# Fitting a minibinder to an Ornatilinea apprima metal-binding domain protein

The surface this binder covers is a patchwork of helices and loops, with aromatic side chains set among charged and polar ones. It belongs to the mycothiol-dependent maleylpyruvate isomerase metal-binding domain-containing protein of Ornatilinea apprima. All structures and effects here are computed predictions, plausible but untested by experiment.

Target sequence: MGNHRMTARSERFSQLEQSVTHLLEVMDSLPDPLLEVYPGWSAKDVLGHLVGWHESFARNTRDLSLGVQPKPLKGRLQDLNDQFAAESRVLDVPALAARLRAAQTLLGEHILNPRVEIIPYRVGSRSYSPEDHLEIVRQHILHHIGDIQKVVGRQARRAAQN

Starting binder, 83 residues: SMSLAEYRRTPRYRRHLRRVRAAARRALAAARAGRDRAAARRELIDAVDELEIDAEGKGFDVFDIKKALLEGLGRRAYSLVLR

The predicted pose of the binder on its target:
């Protein structure tokens, strides 16, 4: 516990966990999770997209922790994003939330293992330290929370004007 | 290594960004007209992918790249392809 890198990793894992909890609270509070946030994507599609990346992060971390060579996702970022959103459409919000929490739990079981030093993101992209990877994923979640809340706010203002 | 701000001022980045902007304009026009949105979006995705490969080769992370593209495209064009 005297390792400053492990202290930072633990702190960033806790911060990521808080952002996951916040996202799911925001999703649970929506009157309609099918509210369009981006062209062609609902808030639920955003959740499904985030679930896909969270599961990939957790799997790669687990594999490294166990001494197994990880199999990072392959493809263009926006194609992978669309694939995750589309695949999630057969599930409801509670099912997607359960998957996100399971991925967060799996990540927590492995992320503090000192063997986990460099985590692949996507084939052809750079890899990241656990500390940076945790922060990038947290910032990504917070960015989408902000976009969802902006759309909810615009909808509320328009409803009030009627 | 080069800062993101320095990279964004390079002729190479500006050339990539011009190509992305041109594709974004075509994608916005197609969306308004109700025409071939998938093909226009695919052209935009391809242009963004080439910029991302260049930026990753310079050591920038995915968040830096998304931020640069948001600033370079504006919110409306950014929201067509980037999430």
């Amino acid at each position: 516990m005297g390792n400053h890198r492990m202290t930072a990793r633990s702190e960033r894992f806790s911060q990521l966990e808080q952002s996951v909890t916040h996202l799911l609270e925001v999703m649970d509070s929506l009157p309609d999770p099918l509210l369009e946030v981006y062209p062609g994507w609902s808030a639920k599609d955003v959740l499904g997209h985030l679930v896909g990346w969270h599961e990939s992060f957790a799997r790669n971390t687990r594999d490294l922790s166990l001494g197994v060579q990880p199999k990072p996702l392959k493809g263009r970022l926006q194609d992978l994003n669309d694939q995750f959103a589309a695949e999630s459409r057969v599930l409801d919000v509670p099912a997607l939330a359960a998957r996100l929490r399971a991925a967060q739990t799996l990540l927590g079981e492995h992320i503090l293992n000192p063997r986990v030093e460099i985590i692949p993101y996507r084939v052809g992209s750079r890899s990241y330290s656990p500390e940076d990877h945790l922060e990038i994923v947290r910032q990504h979640i917070l960015h989408h929370i902000g976009d969802i809340q902006k759309v909810v706010g615009r909808q509320a203002r328009r409803a009030a004007q009627n | 290594s080069m800062s993101l701000a320095e990279y964004r001022r390079t002729p190479r980045y500006r050339r990539h960004l011009r190509r992305v902007r041109a594709a974004a304009r075509r994608a916005l026009a197609a969306a308004r007209a109700g025409r071939d949105r998938a093909a226009a979006r695919r052209e935009l995705i391809d242009a963004v992918d080439e910029l991302e490969i260049d930026a990753e080769g310079k050591g920038f992370d995915v968040f830096d790249i998304k931020k640069a593209l948001l600033e370079g495209l504006g919110r409306r064009a950014y929201s067509l392809v980037l999430r």

Every substitution is in the binder. Each variant is built on, and compared with, the best design so far.

## Along the target's Tyr121–Tyr128 loop

Binder Asp61, in a loop, rests against target Tyr128. Before p.Asp61Ser goes on the order sheet, does it hurt binding?

Prediction: No, it is essentially neutral, and the starting design stays. Serine still rests on Tyr128, suggesting that this contact needs no negative charge.

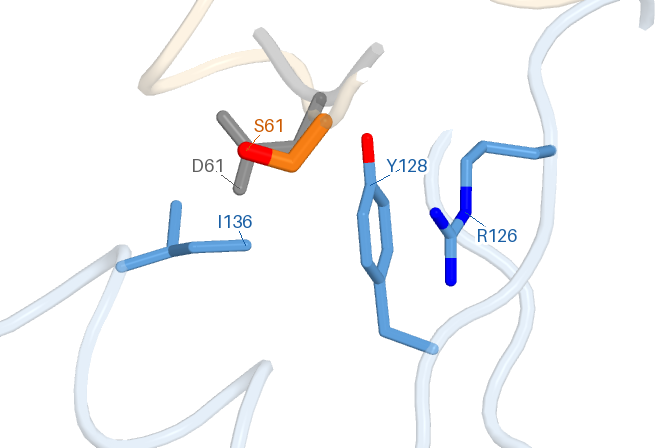
The p.Asp61Ser site near target Arg126, Tyr128 and Ile136, with the old side chain gray, the new one orange and target residues blue. Only one of the repeated predictions is pictured each time, with dashes for its possible hydrogen bonds; the discussion ignores those that don't recur across predictions.

Glu56, in the binder's third helix, forms a salt bridge with target Arg122 and both hydrogen-bonds to and packs against Ser125. How does p.Glu56Asp rate for binding?

Prediction: Harmful, most likely, and it is not kept. Aspartate still touches Ser125 and hydrogen-bonds to the backbone of target Arg126, but the salt bridge disappears. One carbon shorter, it probably cannot reach Arg122.

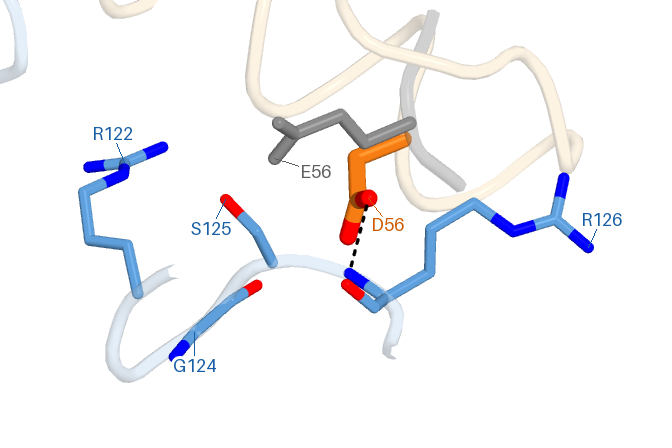
p.Glu56Asp beside target Arg122, Ser125 and Arg126.

In the same helix, Glu50 and Ile53 have no steady partners, while Glu56 holds target Arg122 and Ser125. Does a variant with p.Glu50Ala, p.Ile53Ser and p.Glu56Gln gain or lose affinity?

Prediction: Neither, so the starting design remains. Positions 50 and 53 stay out of contact, and Gln56 hydrogen-bonds to both Arg122 and Ser125. Nearby contacts reshuffle, with binder Phe63 trading target Gln139 for Tyr121 and Tyr128. Reach may matter more than charge at position 56, though the accompanying changes blur that inference.

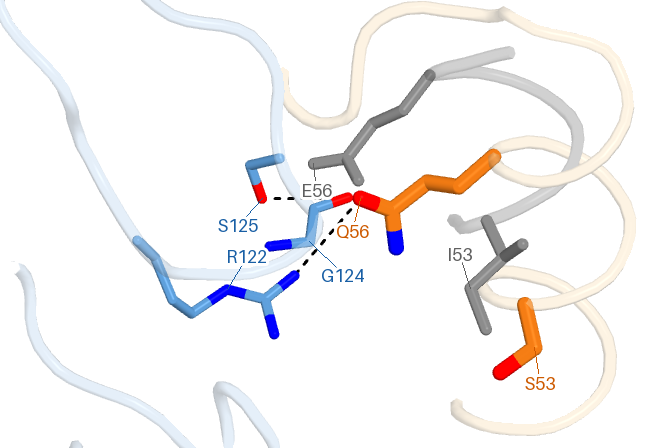
p.Glu56Gln and p.Ile53Ser, with target Arg122, Gly124 and Ser125.

## Charged contacts and the binder's middle

Phe63, in the fourth helix, packs against target Gln139. Arg75, in the fifth, pairs with target Asp147 and lies near Lys150. Suppose p.Phe63Leu and p.Arg75Glu go in together: is that an upgrade?

Prediction: No, a downgrade, and the pair is dropped. The binder has no reliable placement, so new contacts cannot be read. Glutamate could repel Asp147, but the two effects cannot be separated here.

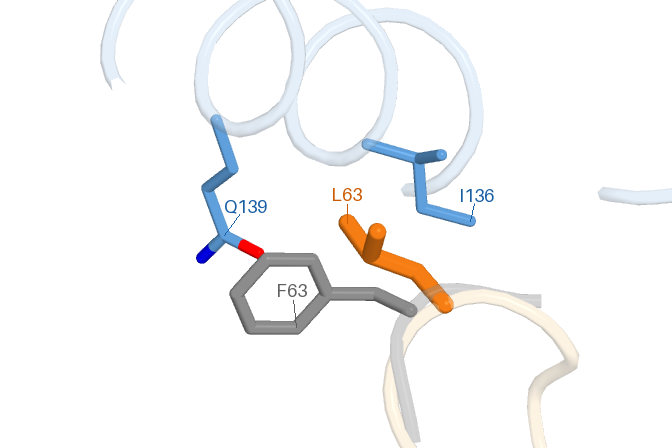
p.Phe63Leu near target Ile136 and Gln139, with the variant overlaid on the earlier design's pose.

Combining p.Glu56Gln with p.Arg75Gln neutralizes the partners of target Arg122 and Asp147. Which bin does it belong in: stronger binder, weaker binder or no change?

Prediction: A much weaker binder, with an uncertain position on the target; it is set aside. Since Gln56 is tolerated in the earlier combination, suspicion falls on losing Arg75, or on removing both salt bridges at once.

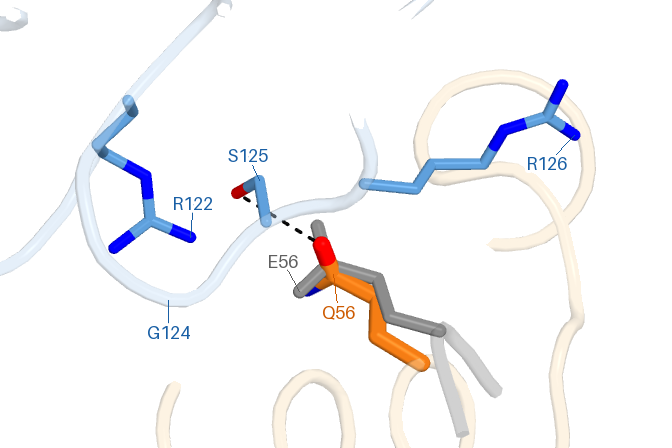
p.Glu56Gln with target Arg122, Ser125 and Arg126.

Third-helix Arg41 and Asp46 form salt bridges with target Asp82 and Arg76, respectively. Would ordering p.Arg41Gln with p.Asp46Glu cost any binding?

Prediction: Yes, binding suffers badly, and neither is kept. No dependable arrangement emerges. One substitution removes a charge and the other moves a charge outward, so either could upset the pairing.

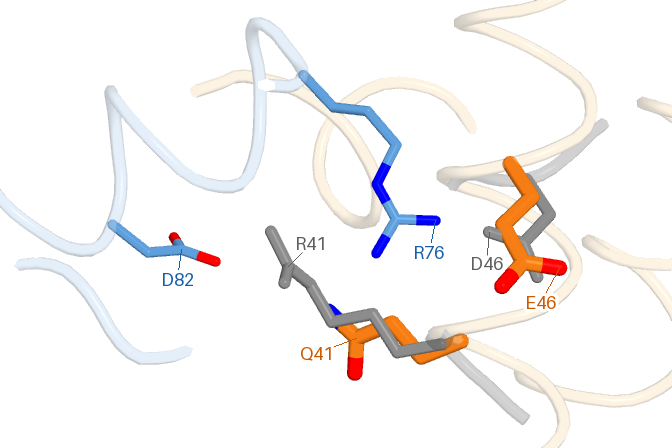
p.Arg41Gln and p.Asp46Glu near target Arg76 and Asp82, superimposed on the earlier design's pose.

Return to Asp61, lying against target Tyr128. What rating does p.Asp61Leu earn?

Prediction: Very harmful, most likely, so aspartate stays. The binder's placement becomes unreliable. Because serine is tolerated, lost charge is an unlikely explanation; this loop position probably suits a small polar side chain better than a bulky hydrophobic one.

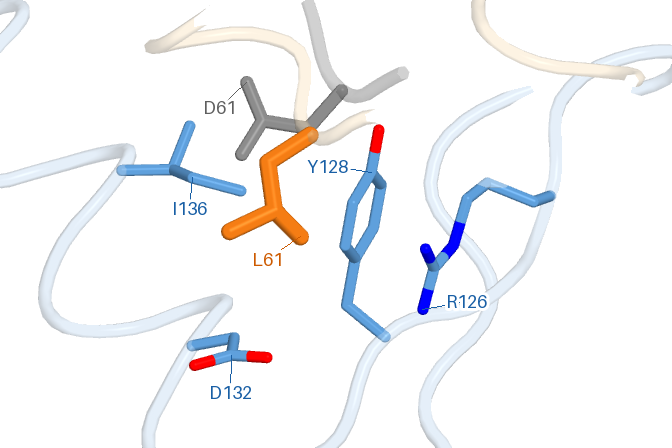
p.Asp61Leu among target Arg126, Tyr128, Asp132 and Ile136.

Fourth-helix Lys66 only grazes target His140, and fifth-helix Ala77 has no steady partner. Does affinity rise or fall with p.Lys66Gln and p.Ala77Leu?

Prediction: It falls sharply, and the variant is discarded. No trustworthy binding arrangement remains, and the sparse original contacts do not explain why.

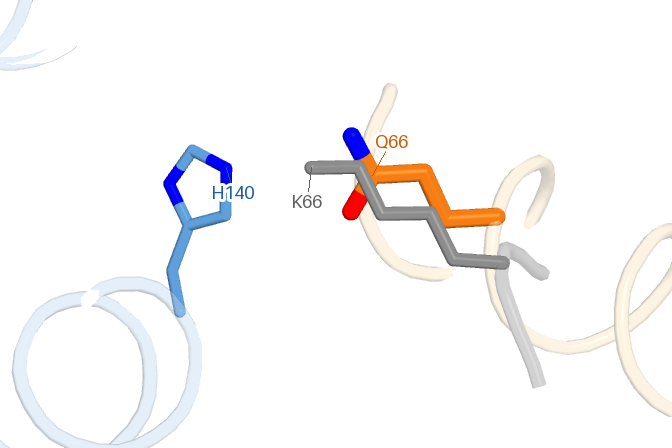
p.Lys66Gln beside target His140.

## The binder's fifth helix and tail

Third-helix Ile45 packs against target Gln78. In the fifth helix, Arg75 pairs with target Asp147, and Ser79 touches target Tyr38. Would swapping in p.Ile45Lys, p.Arg75Asn and p.Ser79Leu improve binding?

Prediction: No, it is a steep downgrade and is not adopted. The binder finds no convincing position. Asparagine cannot replace the salt bridge, but the added charge at 45 or bulk at 79 could also be responsible.

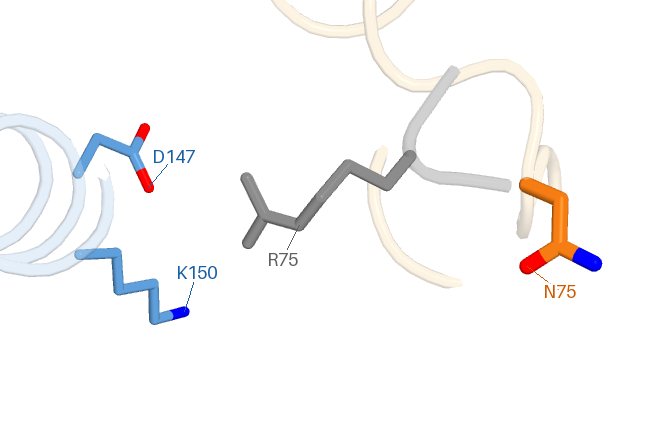
p.Arg75Asn near target Asp147 and Lys150, laid over the earlier design's pose.

Binder Ser79 touches target Tyr38, and binder Val81 touches target Gln78. Terminal Arg83 lies against target Tyr38, Trp41 and His49 and hydrogen-bonds to the Pro39 backbone. Is a variant with p.Ser79Tyr, p.Val81Ile and p.Arg83Phe stronger, weaker or unchanged?

Prediction: Far weaker, with no settled placement, so it is dropped. Added bulk may crowd the tail, and phenylalanine lacks arginine's side-chain hydrogen-bond donors.

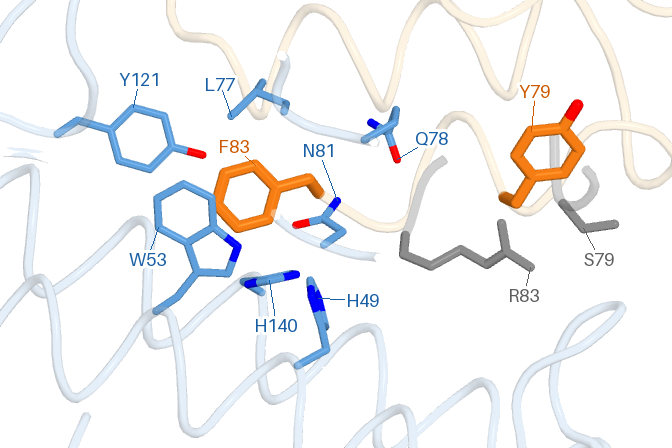
p.Arg83Phe and p.Ser79Tyr with target residues including His49, Leu77 and Gln78, overlaid on the earlier design's pose.

Ile45 and Val81 both contact target Gln78, while Arg83 sits by target Tyr38, Trp41 and His49. Would an order for p.Ile45Ser, p.Val81Ile and p.Arg83Gln hurt binding?

Prediction: Yes, severely, and the starting design stands. Again the placement is uncertain. Both variants that replace Arg83 also carry Ile81, so neither position can be singled out, and serine may give up useful packing at 45.

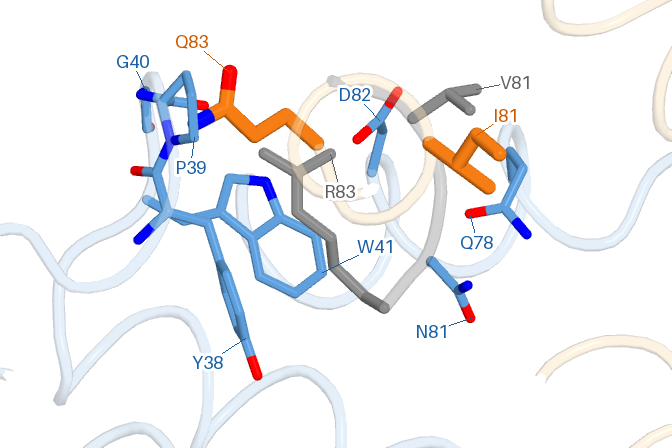
p.Arg83Gln and p.Val81Ile near target Tyr38, Trp41 and Gln78, superimposed on the earlier design's pose.

Lys66 brushes target His140, and Leu82, in the tail, packs against target Gln78. How do p.Lys66Arg and p.Leu82His rate together?

Prediction: Beneficial, most likely, and this becomes the best design so far. Arg66 hydrogen-bonds to target Tyr121. His82 packs against target Trp41 and hydrogen-bonds to it and to the Pro39 backbone, while its own backbone bonds to target Asn81. Binder Arg83 gains a backbone hydrogen bond with target His49 and packing against target Leu77, although the Arg41 salt bridge is among the contacts lost. Histidine's polar ring seems suited to this aromatic, hydrogen-bonding patch, but either substitution may drive the gain.

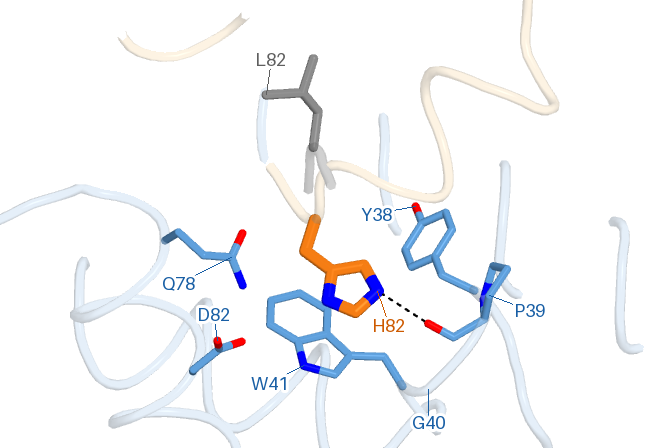
p.Leu82His beside target Tyr38, Pro39, Trp41 and Gln78.

## The binder's fourth helix and its surroundings

With Arg66 and His82 in place, Phe63 packs against target Ile136 and Gln139. Does p.Phe63Leu alone gain or lose affinity?

Prediction: It gains affinity and is carried forward. Leucine keeps both partners, while binder Glu56 loses its Arg122 salt bridge and regains packing against Ser125. The smaller side chain may fit the target helix more comfortably. This points toward Glu75 in the earlier loss, although the background differs.

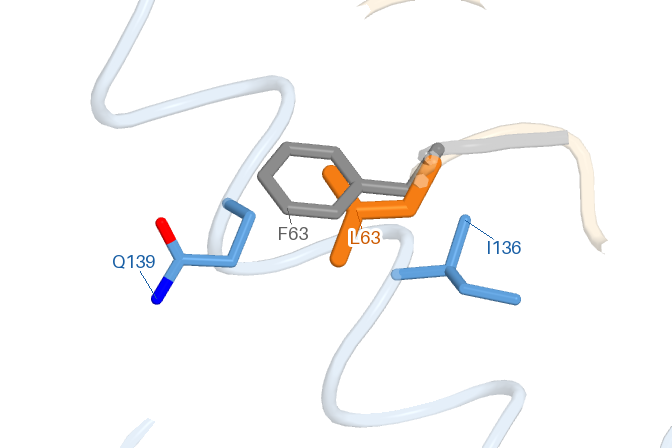
p.Phe63Leu against target Ile136 and Gln139.

Second-helix Ala31 and Ala33 have no steady partners, and Asp61 still rests on target Tyr128. Suppose p.Ala31Glu, p.Ala33Arg and p.Asp61Ser are added: is that an upgrade?

Prediction: Yes, an upgrade, and all three are kept. Glu31 skims target Pro39, Arg33 has no steady contact, and Ser61 lightly touches target Arg126, Tyr128 and Ile136. Such faint contacts do not explain the gain, and Ser61 alone is neutral in the starting design.

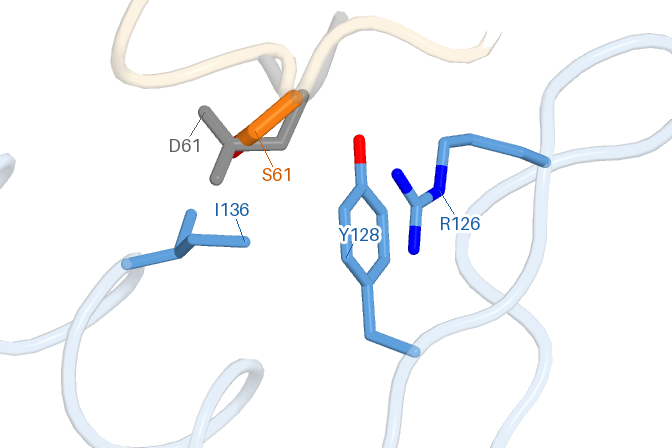
p.Asp61Ser with target Arg126, Tyr128 and Ile136.

Third-helix Asp49 now forms a salt bridge with target Arg76, loop residue Phe60 grazes target Arg126 and Tyr128, and Arg75 pairs with target Asp147. Where does a variant with p.Asp49Glu, p.Phe60Lys and p.Arg75Lys belong: stronger, weaker or no change?

Prediction: Much weaker, and it is not retained. Glu49 keeps its salt bridge, while Lys60 brushes the like-charged Arg126. Lys75 loses Asp147 yet remains near positive Lys150. Binder Arg66 and Arg83 also lose contacts, although Arg41 recovers its salt bridge. Arginine's longer, forked tip may be needed at 75, but this variant does not isolate it.

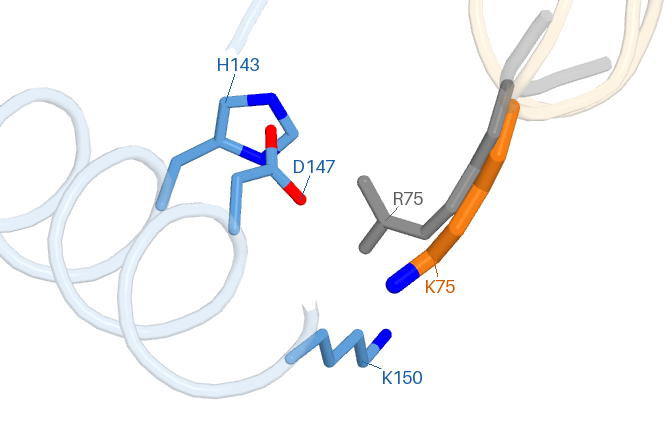
p.Arg75Lys near target His143, Asp147 and Lys150.

Fourth-helix Val62 packs against target Ile136 and bonds through its backbone to Tyr128, Leu63 touches Gln139, and His82 engages target Pro39, Trp41 and Asn81. Would ordering p.Val62Ile, p.Leu63Tyr and p.His82Met hurt binding?

Prediction: Yes, binding suffers greatly, and the best design so far stays. Ile62 adds packing against target Leu77, and Tyr63 hydrogen-bonds to Gln139, but Met82 merely skims target Gln78. Binder Arg66 also loses Tyr121, and Arg83 loses target Leu77 and Gln78. Losing histidine's network is a plausible cause, as is restoring a large ring at 63.

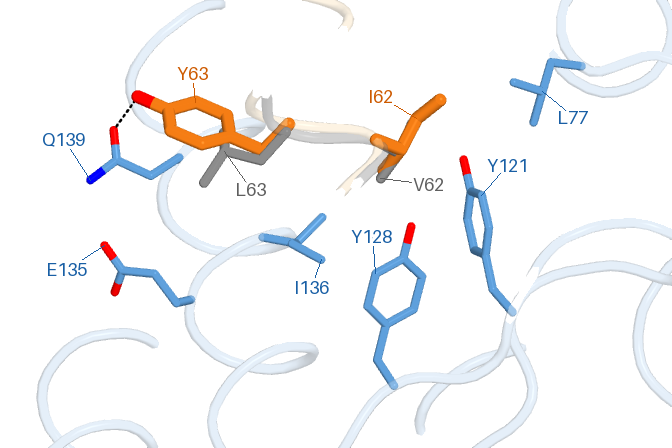
p.Val62Ile and p.Leu63Tyr among target Leu77, Tyr128, Ile136 and Gln139.

## The whole interface

The best design overall carries p.Ala31Glu, p.Ala33Arg, p.Asp61Ser, p.Phe63Leu, p.Lys66Arg and p.Leu82His. It is predicted to bind far better than the starting design, with a confidently modelled interface.

Final binder: SMSLAEYRRTPRYRRHLRRVRAAARRALAAERRGRDRAAARRELIDAVDELEIDAEGKGFSVLDIRKALLEGLGRRAYSLVHR

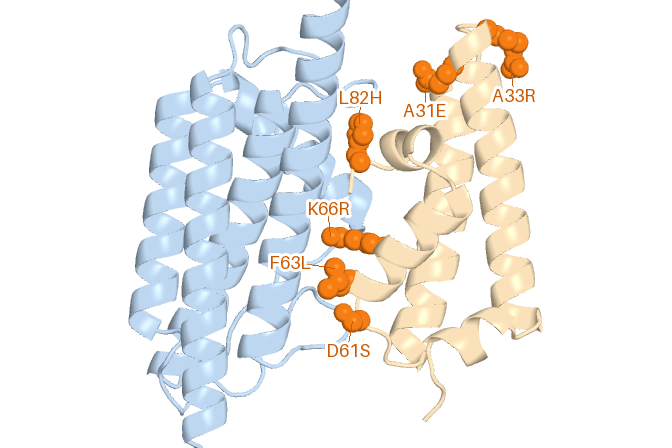
The final complex, with the target pale blue, the binder pale orange and side chains that differ from the start as orange spheres.

The predictions favor a tail with His82 against target Pro39 and Trp41, followed by Arg83 against target Leu77 and Gln78. They also favor Arg66 reaching target Tyr121, Arg75 facing target Asp147, and aspartates at 46 and 49 facing target Arg76. Support for these choices comes from contacts and combined substitutions, so their individual contributions remain uncertain.

Medium-sized aliphatic side chains suit the packing positions: Ile45 on target Gln78, Val62 on Ile136 and, most directly supported, Leu63 on Gln139. Along the target's Tyr121–Tyr128 loop, where binder Gly59 and Val62 form backbone hydrogen bonds, the predictions favor a long polar side chain at 56 and a small polar one at 61. They argue against shortening Glu56 or placing leucine at 61, and for caution in replacing Arg75, His82 or Arg83, since every variant that does so is predicted to bind less well.